# Nanobody substitutions against a Nitrospira LuxR-type protein

The target was an HTH luxR-type domain-containing protein from Nitrospira sp.

Target sequence: MGSRITGRERVFRLGPQPTLTLRERLILDGLWSGKSTNQIAEQLGLSLNSIKAVRHRLLRKYQASNAAQLVRAALAHGDLTVV

Starting nanobody, numbered sequentially along the chain: QVQLVESGGGLVQAGGSLRLSCAVSGRNFRRYVMGWFRQAPGKEREFVAGIIWVFGSTYVADSAKGRFTISRDNAKNSVYLQMDSLKPEDTALYYCAAISPDSDSLYYDKSGYQYWGQGTQVTVSS

The predicted pose of the binder on its target:
């Protein structure tokens, strides 16, 4: 758990950078690329249920309630980069 | 089921550049995550860089950040490692590797990678 003390406090709090499994990494990057969970499953040949389970784990790891908050937290941690 | 063939290794002076290539074939190989690993004499094989083929997202180990760039070419079915500002410490056998998207491994964990090339030698002289 962390927050910006001297900067603006915004949508999320910065915490320790989470360790991501390969599938968590893939889902995070797919969401960042603007893809739905259905599209990610199709492109990677994974079941939708597996994708949903990984997405729930990602949300917990980043303390996020939805995909938008997840992406913002990942950007703040440096786990995603602007293309 | 995925076949990987590296090329482009060789002898280069410190400060120089090399581009390694990995030709990829096999069933559904574009669903895989591709990585470059290297192994120096007497050392463990270590992650250098990786790319998620379908998304194009890349990852580079701290030791190579700012110097190495991984990319892929869908038309040529190839993954590349552009190595700039080479140092003698970069001397190693470089391997292309592939890991299935359904793996529970970390993307930099060599034990999770299922397919490996034979390696291409990079030697950086001072």
């Amino acid at each position: 758990m962390g927050s910006r003390i001297t900067g603006r406090e915004r949508v999320f709090r910065l915490g320790p950078q989470p360790t991501l499994t390969l599938r968590e990494r893939l889902i995070l990057d797919g969401l960042w690329s603007g893809k739905s969970t259905n599209q990610i499953a199709e492109q990677l040949g994974l079941s939708l249920n597996s994708i949903k389970a990984v997405r729930h784990r990602l949300l917990r790891k980043y303390q996020a309630s939805n995909a938008a908050q997840l992406v913002r937290a990942a950007l703040a941690h440096g786990d995603l980069t602007v293309v | 089921q995925v076949q990987l063939v590296e090329s482009g290794g060789g002898l280069v002076q410190a400060g120089g550049s090399l581009r390694l290539s990995c030709a990829v074939s096999g069933r559904n190989f574009r669903r895989y995550v591709m990585g470059w690993f290297r192994q120096a004499p007497g050392k463990e094989r270590e992650f250098v860089a990786g790319i998620i083929w379908v998304f194009g997202s890349t990852y580079v180990a701290d030791s190579a950040k700012g110097r190495f760039t991984i990319s892929r070419d869908n038309a040529k079915n190839s993954v590349y490692l552009q190595m700039d500002s080479l140092k003698p410490e970069d001397t190693a056998l470089y391997y292309c590797a592939a890991i299935s998207p359904d793996s529970d491994s970390l993307y930099y964990d060599k034990s999770g990678y299922q397919y490996w090339g034979q390696g291409t030698q990079v030697t950086v002289s001072s």

Every structure and binding outcome described here was predicted by computation, and none was measured.

## Step 1: P101Y

Pro101, in the binder's CDR3, rested against target Leu44. With tyrosine there, predicted binding was reduced. The ring reached target Leu26 and Leu44, and binder Phe55 gained target Gln43. However, binder Arg31 lost target Leu44 and Gly45, and binder Val33 lost target Leu26. In this background, those CDR1 losses may have outweighed the gains.

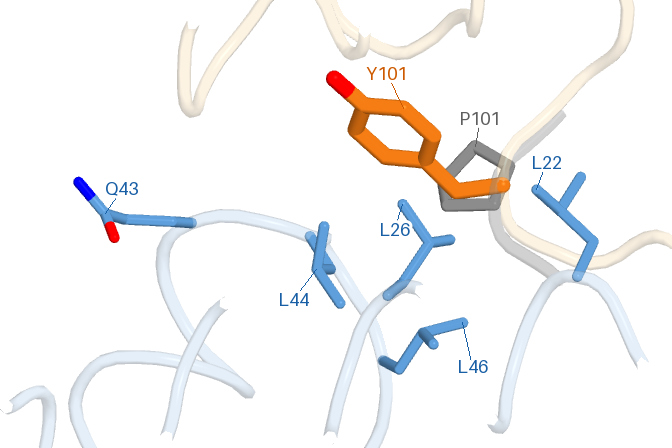
P101Y beside target Leu26 and Leu44, with the old side chain gray, the new one orange and target residues blue. These views use one predicted model apiece and draw its polar contacts as dashes; the text goes by what most predictions agree on, which may be fewer bonds.

## Step 2: R31T, V54N, Y59W, I99Y

Binder Arg31 lay against target Leu44 and Gly45, Val54 grazed target Gln43 and Leu44, Tyr59 hydrogen-bonded to target Arg25 and Asp29, and Ile99 touched target Leu22. Replacing all four was predicted to be damaging. The variant could not be placed reliably, and no single substitution could be blamed.

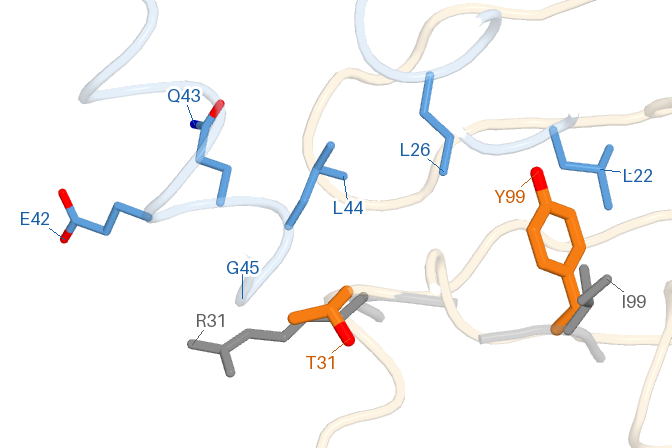
R31T and I99Y with target Leu22, Leu26, Leu44 and Gly45.

## Step 3: P101V

Valine replaced binder Pro101, which contacted target Leu44. This variant was expected to be a weaker binder. Although valine is also compact and nonpolar, the modelled complex was too uncertain to explain the loss.

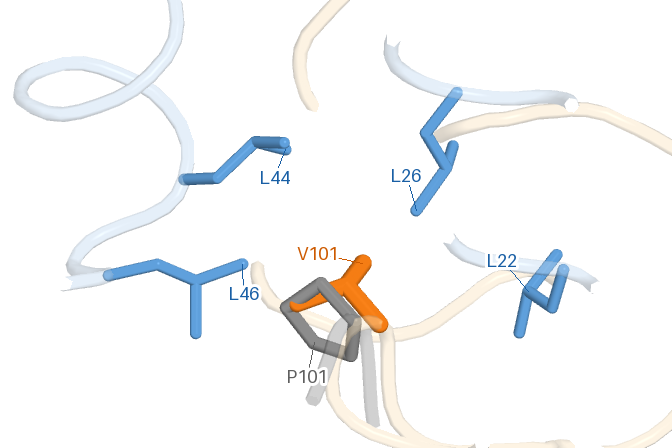
P101V among target Leu22, Leu26, Leu44 and Leu46.

## Step 4: R31F, Y59T, S103D, D104Q

Binder Arg31 touched target Leu44 and Gly45, and Tyr59 hydrogen-bonded to target Arg25 and Asp29. In CDR3, Ser103 skimmed target Leu22 and Arg23, and Asp104 formed a salt bridge with that arginine. The substitutions reduced predicted binding. No dependable pose emerged, so the loss of polar pairings remained only a possible cause.

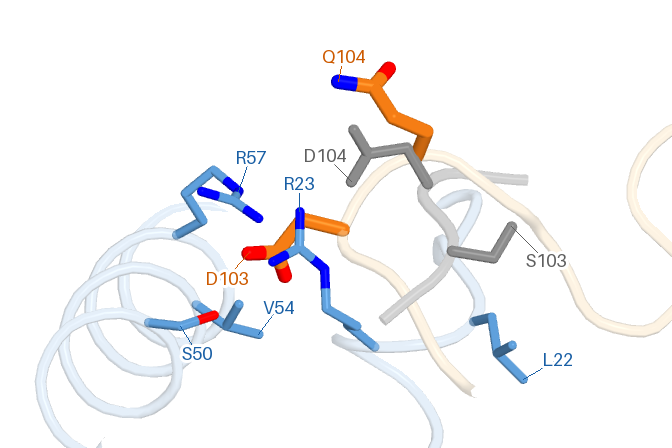
S103D and D104Q, superimposed on the incumbent's pose, near target Leu22 and Arg23.

## Step 5: F55Q

Phe55, in CDR2, nestled among target Asp29, Gly30, Lys35, Ile40 and Leu44. Glutamine was predicted to be damaging. Its contacts could not be assigned, but a flexible polar side chain probably filled this partly hydrophobic site less well than a ring.

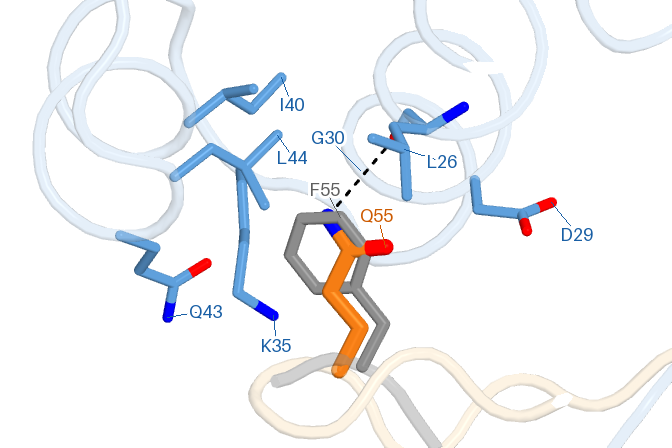
F55Q with target Asp29, Gly30, Lys35, Ile40 and Leu44.

## Step 6: F55E, S100G, Y107N, Y108G

Binder Phe55 occupied the site around target Ile40, and Tyr107 leaned on target Arg25. Binder Ser100 and Tyr108 brushed target Leu22 and Thr19, respectively. Predicted binding was greatly reduced, and no trustworthy pose was found. Removing three aromatic rings while adding two glycines may have cost both packing and loop stability.

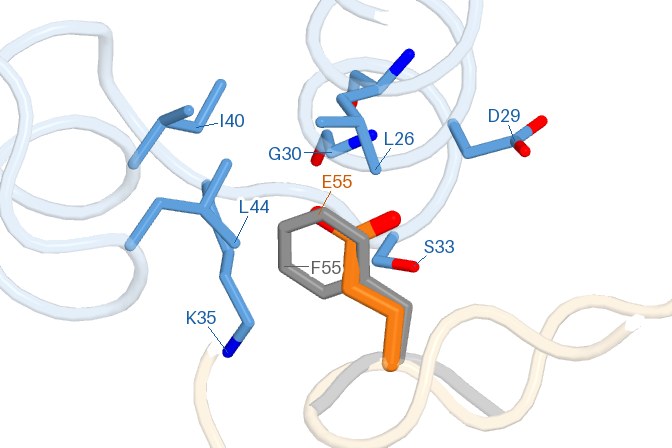
F55E, overlaid on the incumbent's pose, near target Asp29, Lys35 and Ile40.

## Step 7: S100G

Binder Ser100 made only glancing contact with target Leu22. Glycine was predicted to be tolerated, but was not carried forward. The light contact persisted, and binder Ser103 gained a backbone-to-backbone hydrogen bond with target Arg23. The Ser100 side chain apparently contributed little.

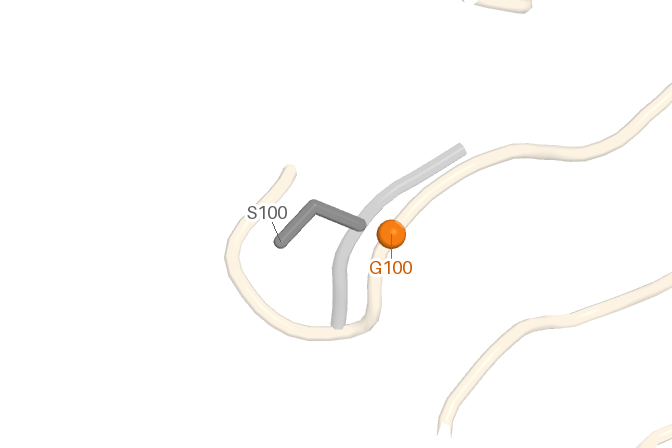
S100G, with no target residue near enough to be drawn.

## Step 8: R31F

Binder Arg31, which sat against target Leu44 and Gly45, was now replaced alone. Predicted binding was reduced, and the variant's placement was uncertain. Arginine can donate hydrogen bonds to exposed carbonyls at a helix end such as this one, which may explain why phenylalanine fared worse.

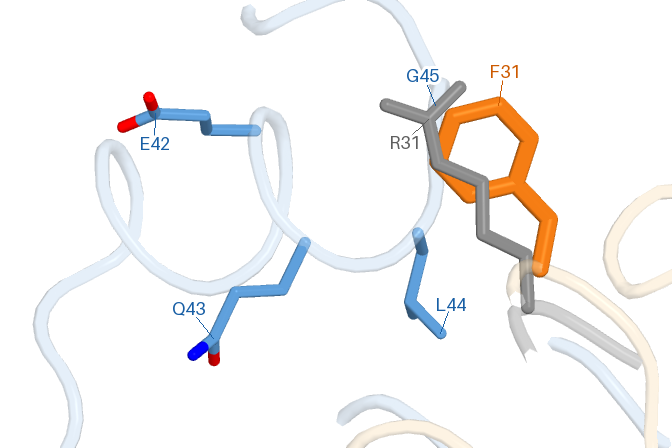
R31F beside target Gln43, Leu44 and Gly45.

## Step 9: R31L, S100A, D102A, L106H

Binder Arg31 contacted target Leu44 and Gly45, and Leu106 contacted target Thr19. Binder Ser100 grazed target Leu22, while Asp102 grazed target Arg23 and Leu46. The combination was expected to give a weaker binder. No reliable contacts were available, though step 8 suggested that losing Arg31 contributed.

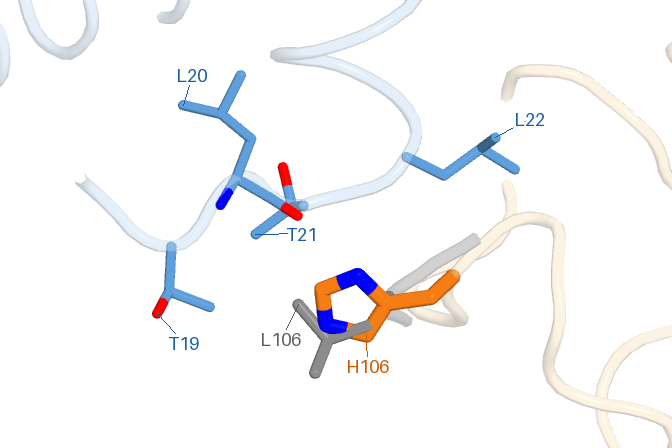
L106H alongside target Thr19, Leu20, Thr21 and Leu22.

## Step 10: V33I, D102W, S103V, L106Y

Binder Val33 touched target Leu22 and Leu26, and Leu106 touched target Thr19. Binder Asp102 and Ser103 lay at the fringe, near target Arg23. Predicted binding was unchanged, and the starting design remained the incumbent.

Binder Ile33 kept both leucine contacts, and Tyr106 spread across target Thr19, Leu20 and Thr21. The backbones of binder Pro101 and Trp102 hydrogen-bonded to target Arg23, which lost its salt bridge to binder Asp104. Gains and losses may have cancelled.

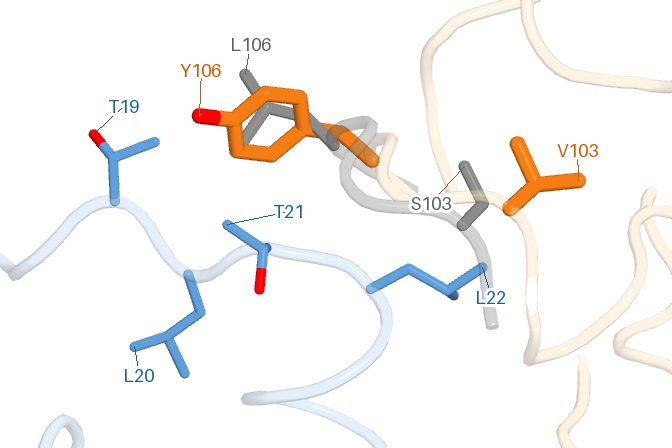
L106Y and S103V with target Thr19 through Leu22.

## Step 11: D104E

Binder Asp104 formed a salt bridge with target Arg23. Glutamate was predicted to be tolerated, though it was not adopted. The bridge survived, suggesting that either length of acidic side chain could reach.

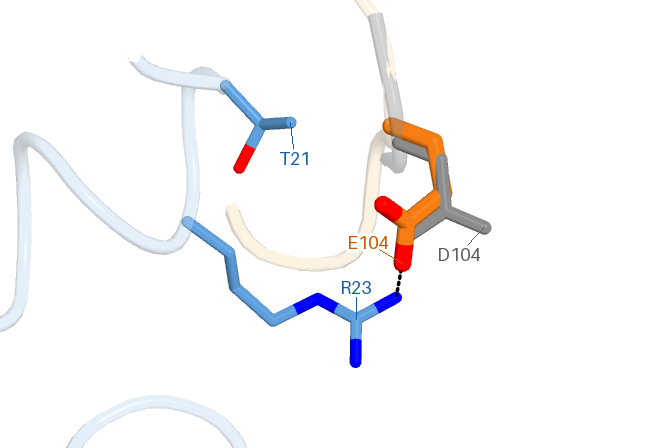
D104E near target Thr21 and Arg23.

## Step 12: S103W

Binder Ser103 only skimmed target Leu22 and Arg23. Tryptophan was predicted to be advantageous, and this variant became the incumbent.

The indole itself hardly touched the target. Instead, new hydrogen bonds joined binder Arg31 to the target Leu44 backbone, the binder Pro101 backbone to target Arg23, and binder Asp104 to target Thr21. Binder Phe55 and Pro101 lost their packing against target Leu44, as did binder Arg31 against target Gly45. The benefit was probably indirect, perhaps through a shift in how the loops sat.

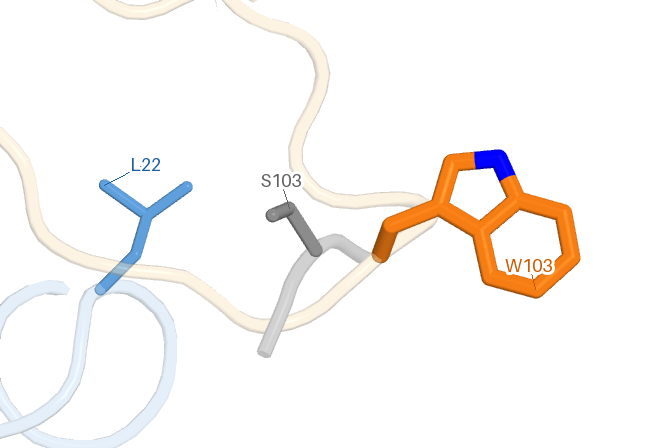
S103W near target Leu22.

## Step 13: I52V

Ile52, in CDR2, pressed against target Leu26 and Asp29. Valine improved predicted binding and was carried forward. It touched only target Leu26, while binder Phe55 regained target Leu44. Trimming one carbon may have let CDR2 settle more closely against the target's helices.

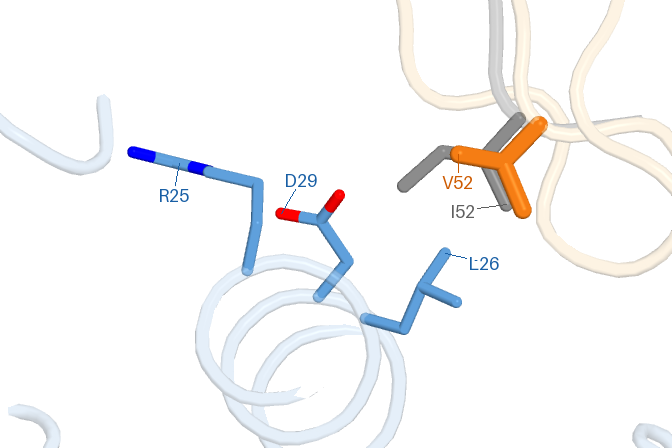
I52V facing target Arg25, Leu26 and Asp29.

## Step 14: F55W, P101Y, L106F, Y107L

Binder Phe55 sat among target Asp29, Gly30, Lys35, Ile40 and Leu44, and the binder Pro101 backbone hydrogen-bonded to target Arg23. Binder Leu106 now only brushed target Thr19 through Leu22, while Tyr107 rested on target Arg25. The variant was expected to be a stronger binder and became the incumbent.

Binder Trp55 contacted target Leu26, Gly30, Lys35, Ile40, Gln43 and Leu44, with a hydrogen bond to Gln43. Binder Tyr101 lay among target Leu22, Leu26, Leu44 and Leu46, kept the Arg23 bond and added one to the Leu44 backbone. Binder Phe106 covered target Thr19 through Thr21, and binder Leu107 and Val33 gained target Leu22. Binder Arg31 and Val33 lost packing with target Leu44 and Leu26, respectively, and binder Ser57 lost a hydrogen bond to target Asp29.

Broader hydrophobic coverage was the likely benefit, but no substitution could be credited individually. P101Y had been unfavorable alone in step 1, so its effect may have depended on the surrounding changes.

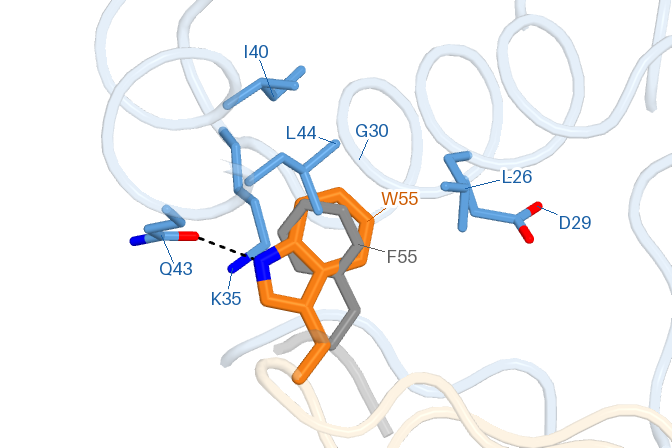
F55W among target Leu26, Gly30, Lys35, Ile40, Gln43 and Leu44.

## Step 15: V54T

Binder Val54 lightly touched target Gln43 and Leu44. Threonine was predicted to be damaging and was not kept. It grazed only Gln43, while target Leu26 lost binder Val52 and gained binder Val33. The hydroxyl may have disturbed CDR2, but these small shifts offered no clear explanation.

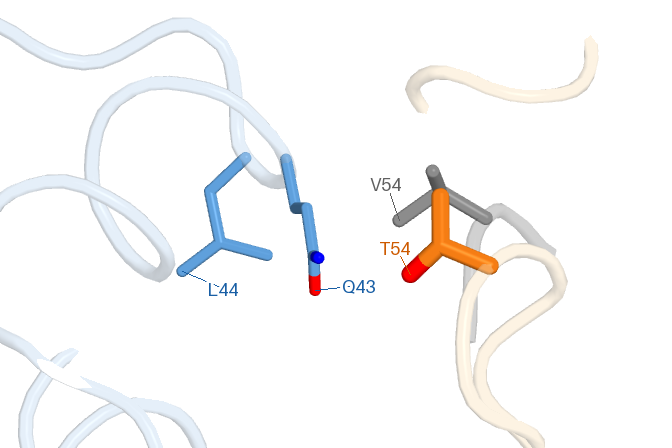
V54T beside target Gln43 and Leu44.

## Step 16: S105R

Binder Ser105 shared a backbone-to-backbone hydrogen bond with target Leu22. With arginine, predicted binding was unchanged, and the incumbent stayed. The bond persisted, presumably because it did not involve the side chain. Binder Asp104 gained packing and a hydrogen bond with target Thr21, without evident benefit.

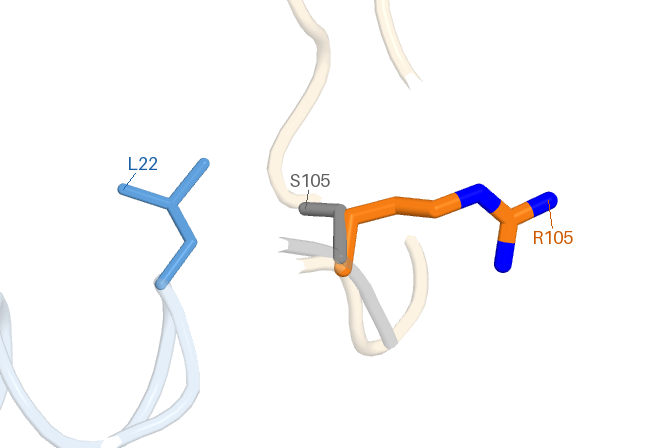
S105R next to target Leu22.

## The final design and what the predictions favored

The best design came from step 14 and carried I52V, F55W, P101Y, S103W, L106F and Y107L. It was expected to be a much stronger binder than the start, and its interface was modelled with moderate confidence.

Final sequence: QVQLVESGGGLVQAGGSLRLSCAVSGRNFRRYVMGWFRQAPGKEREFVAGIVWVWGSTYVADSAKGRFTISRDNAKNSVYLQMDSLKPEDTALYYCAAISYDWDSFLYDKSGYQYWGQGTQVTVSS

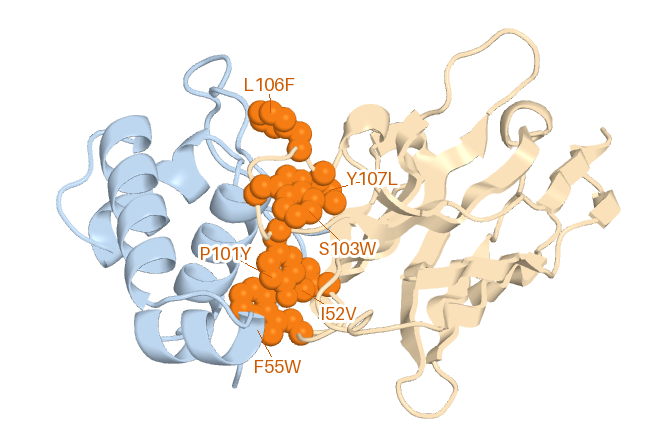
The final complex, with the target pale blue, the binder pale orange and the substituted side chains as orange spheres.

The predictions favored hydrophobic coverage of target Leu22, Leu26, Ile40 and Leu44, edged with hydrogen bonds. On the binder, a large aromatic at position 55 and tyrosine at 101 made the broadest contacts, and Phe106 covered the target's Thr19 loop. These were favored as a group with Leu107. Aliphatic side chains at 33, 52 and 99 completed the packing, with valine preferred to isoleucine at 52, while tryptophan at 103 seemed to help indirectly.

Among the polar contacts, binder Arg31 bonded to the backbone of target Leu44 and Gly45, binder Tyr59 to target Asp29, and the CDR3 backbone to target Leu22 and Arg23. Binder positions 100, 104 and 105 each tolerated the one substitution tested alone. The predictions disfavored replacing Arg31, putting polar side chains at 54 or non-aromatic polar ones at 55, and changing Pro101 alone in the starting background.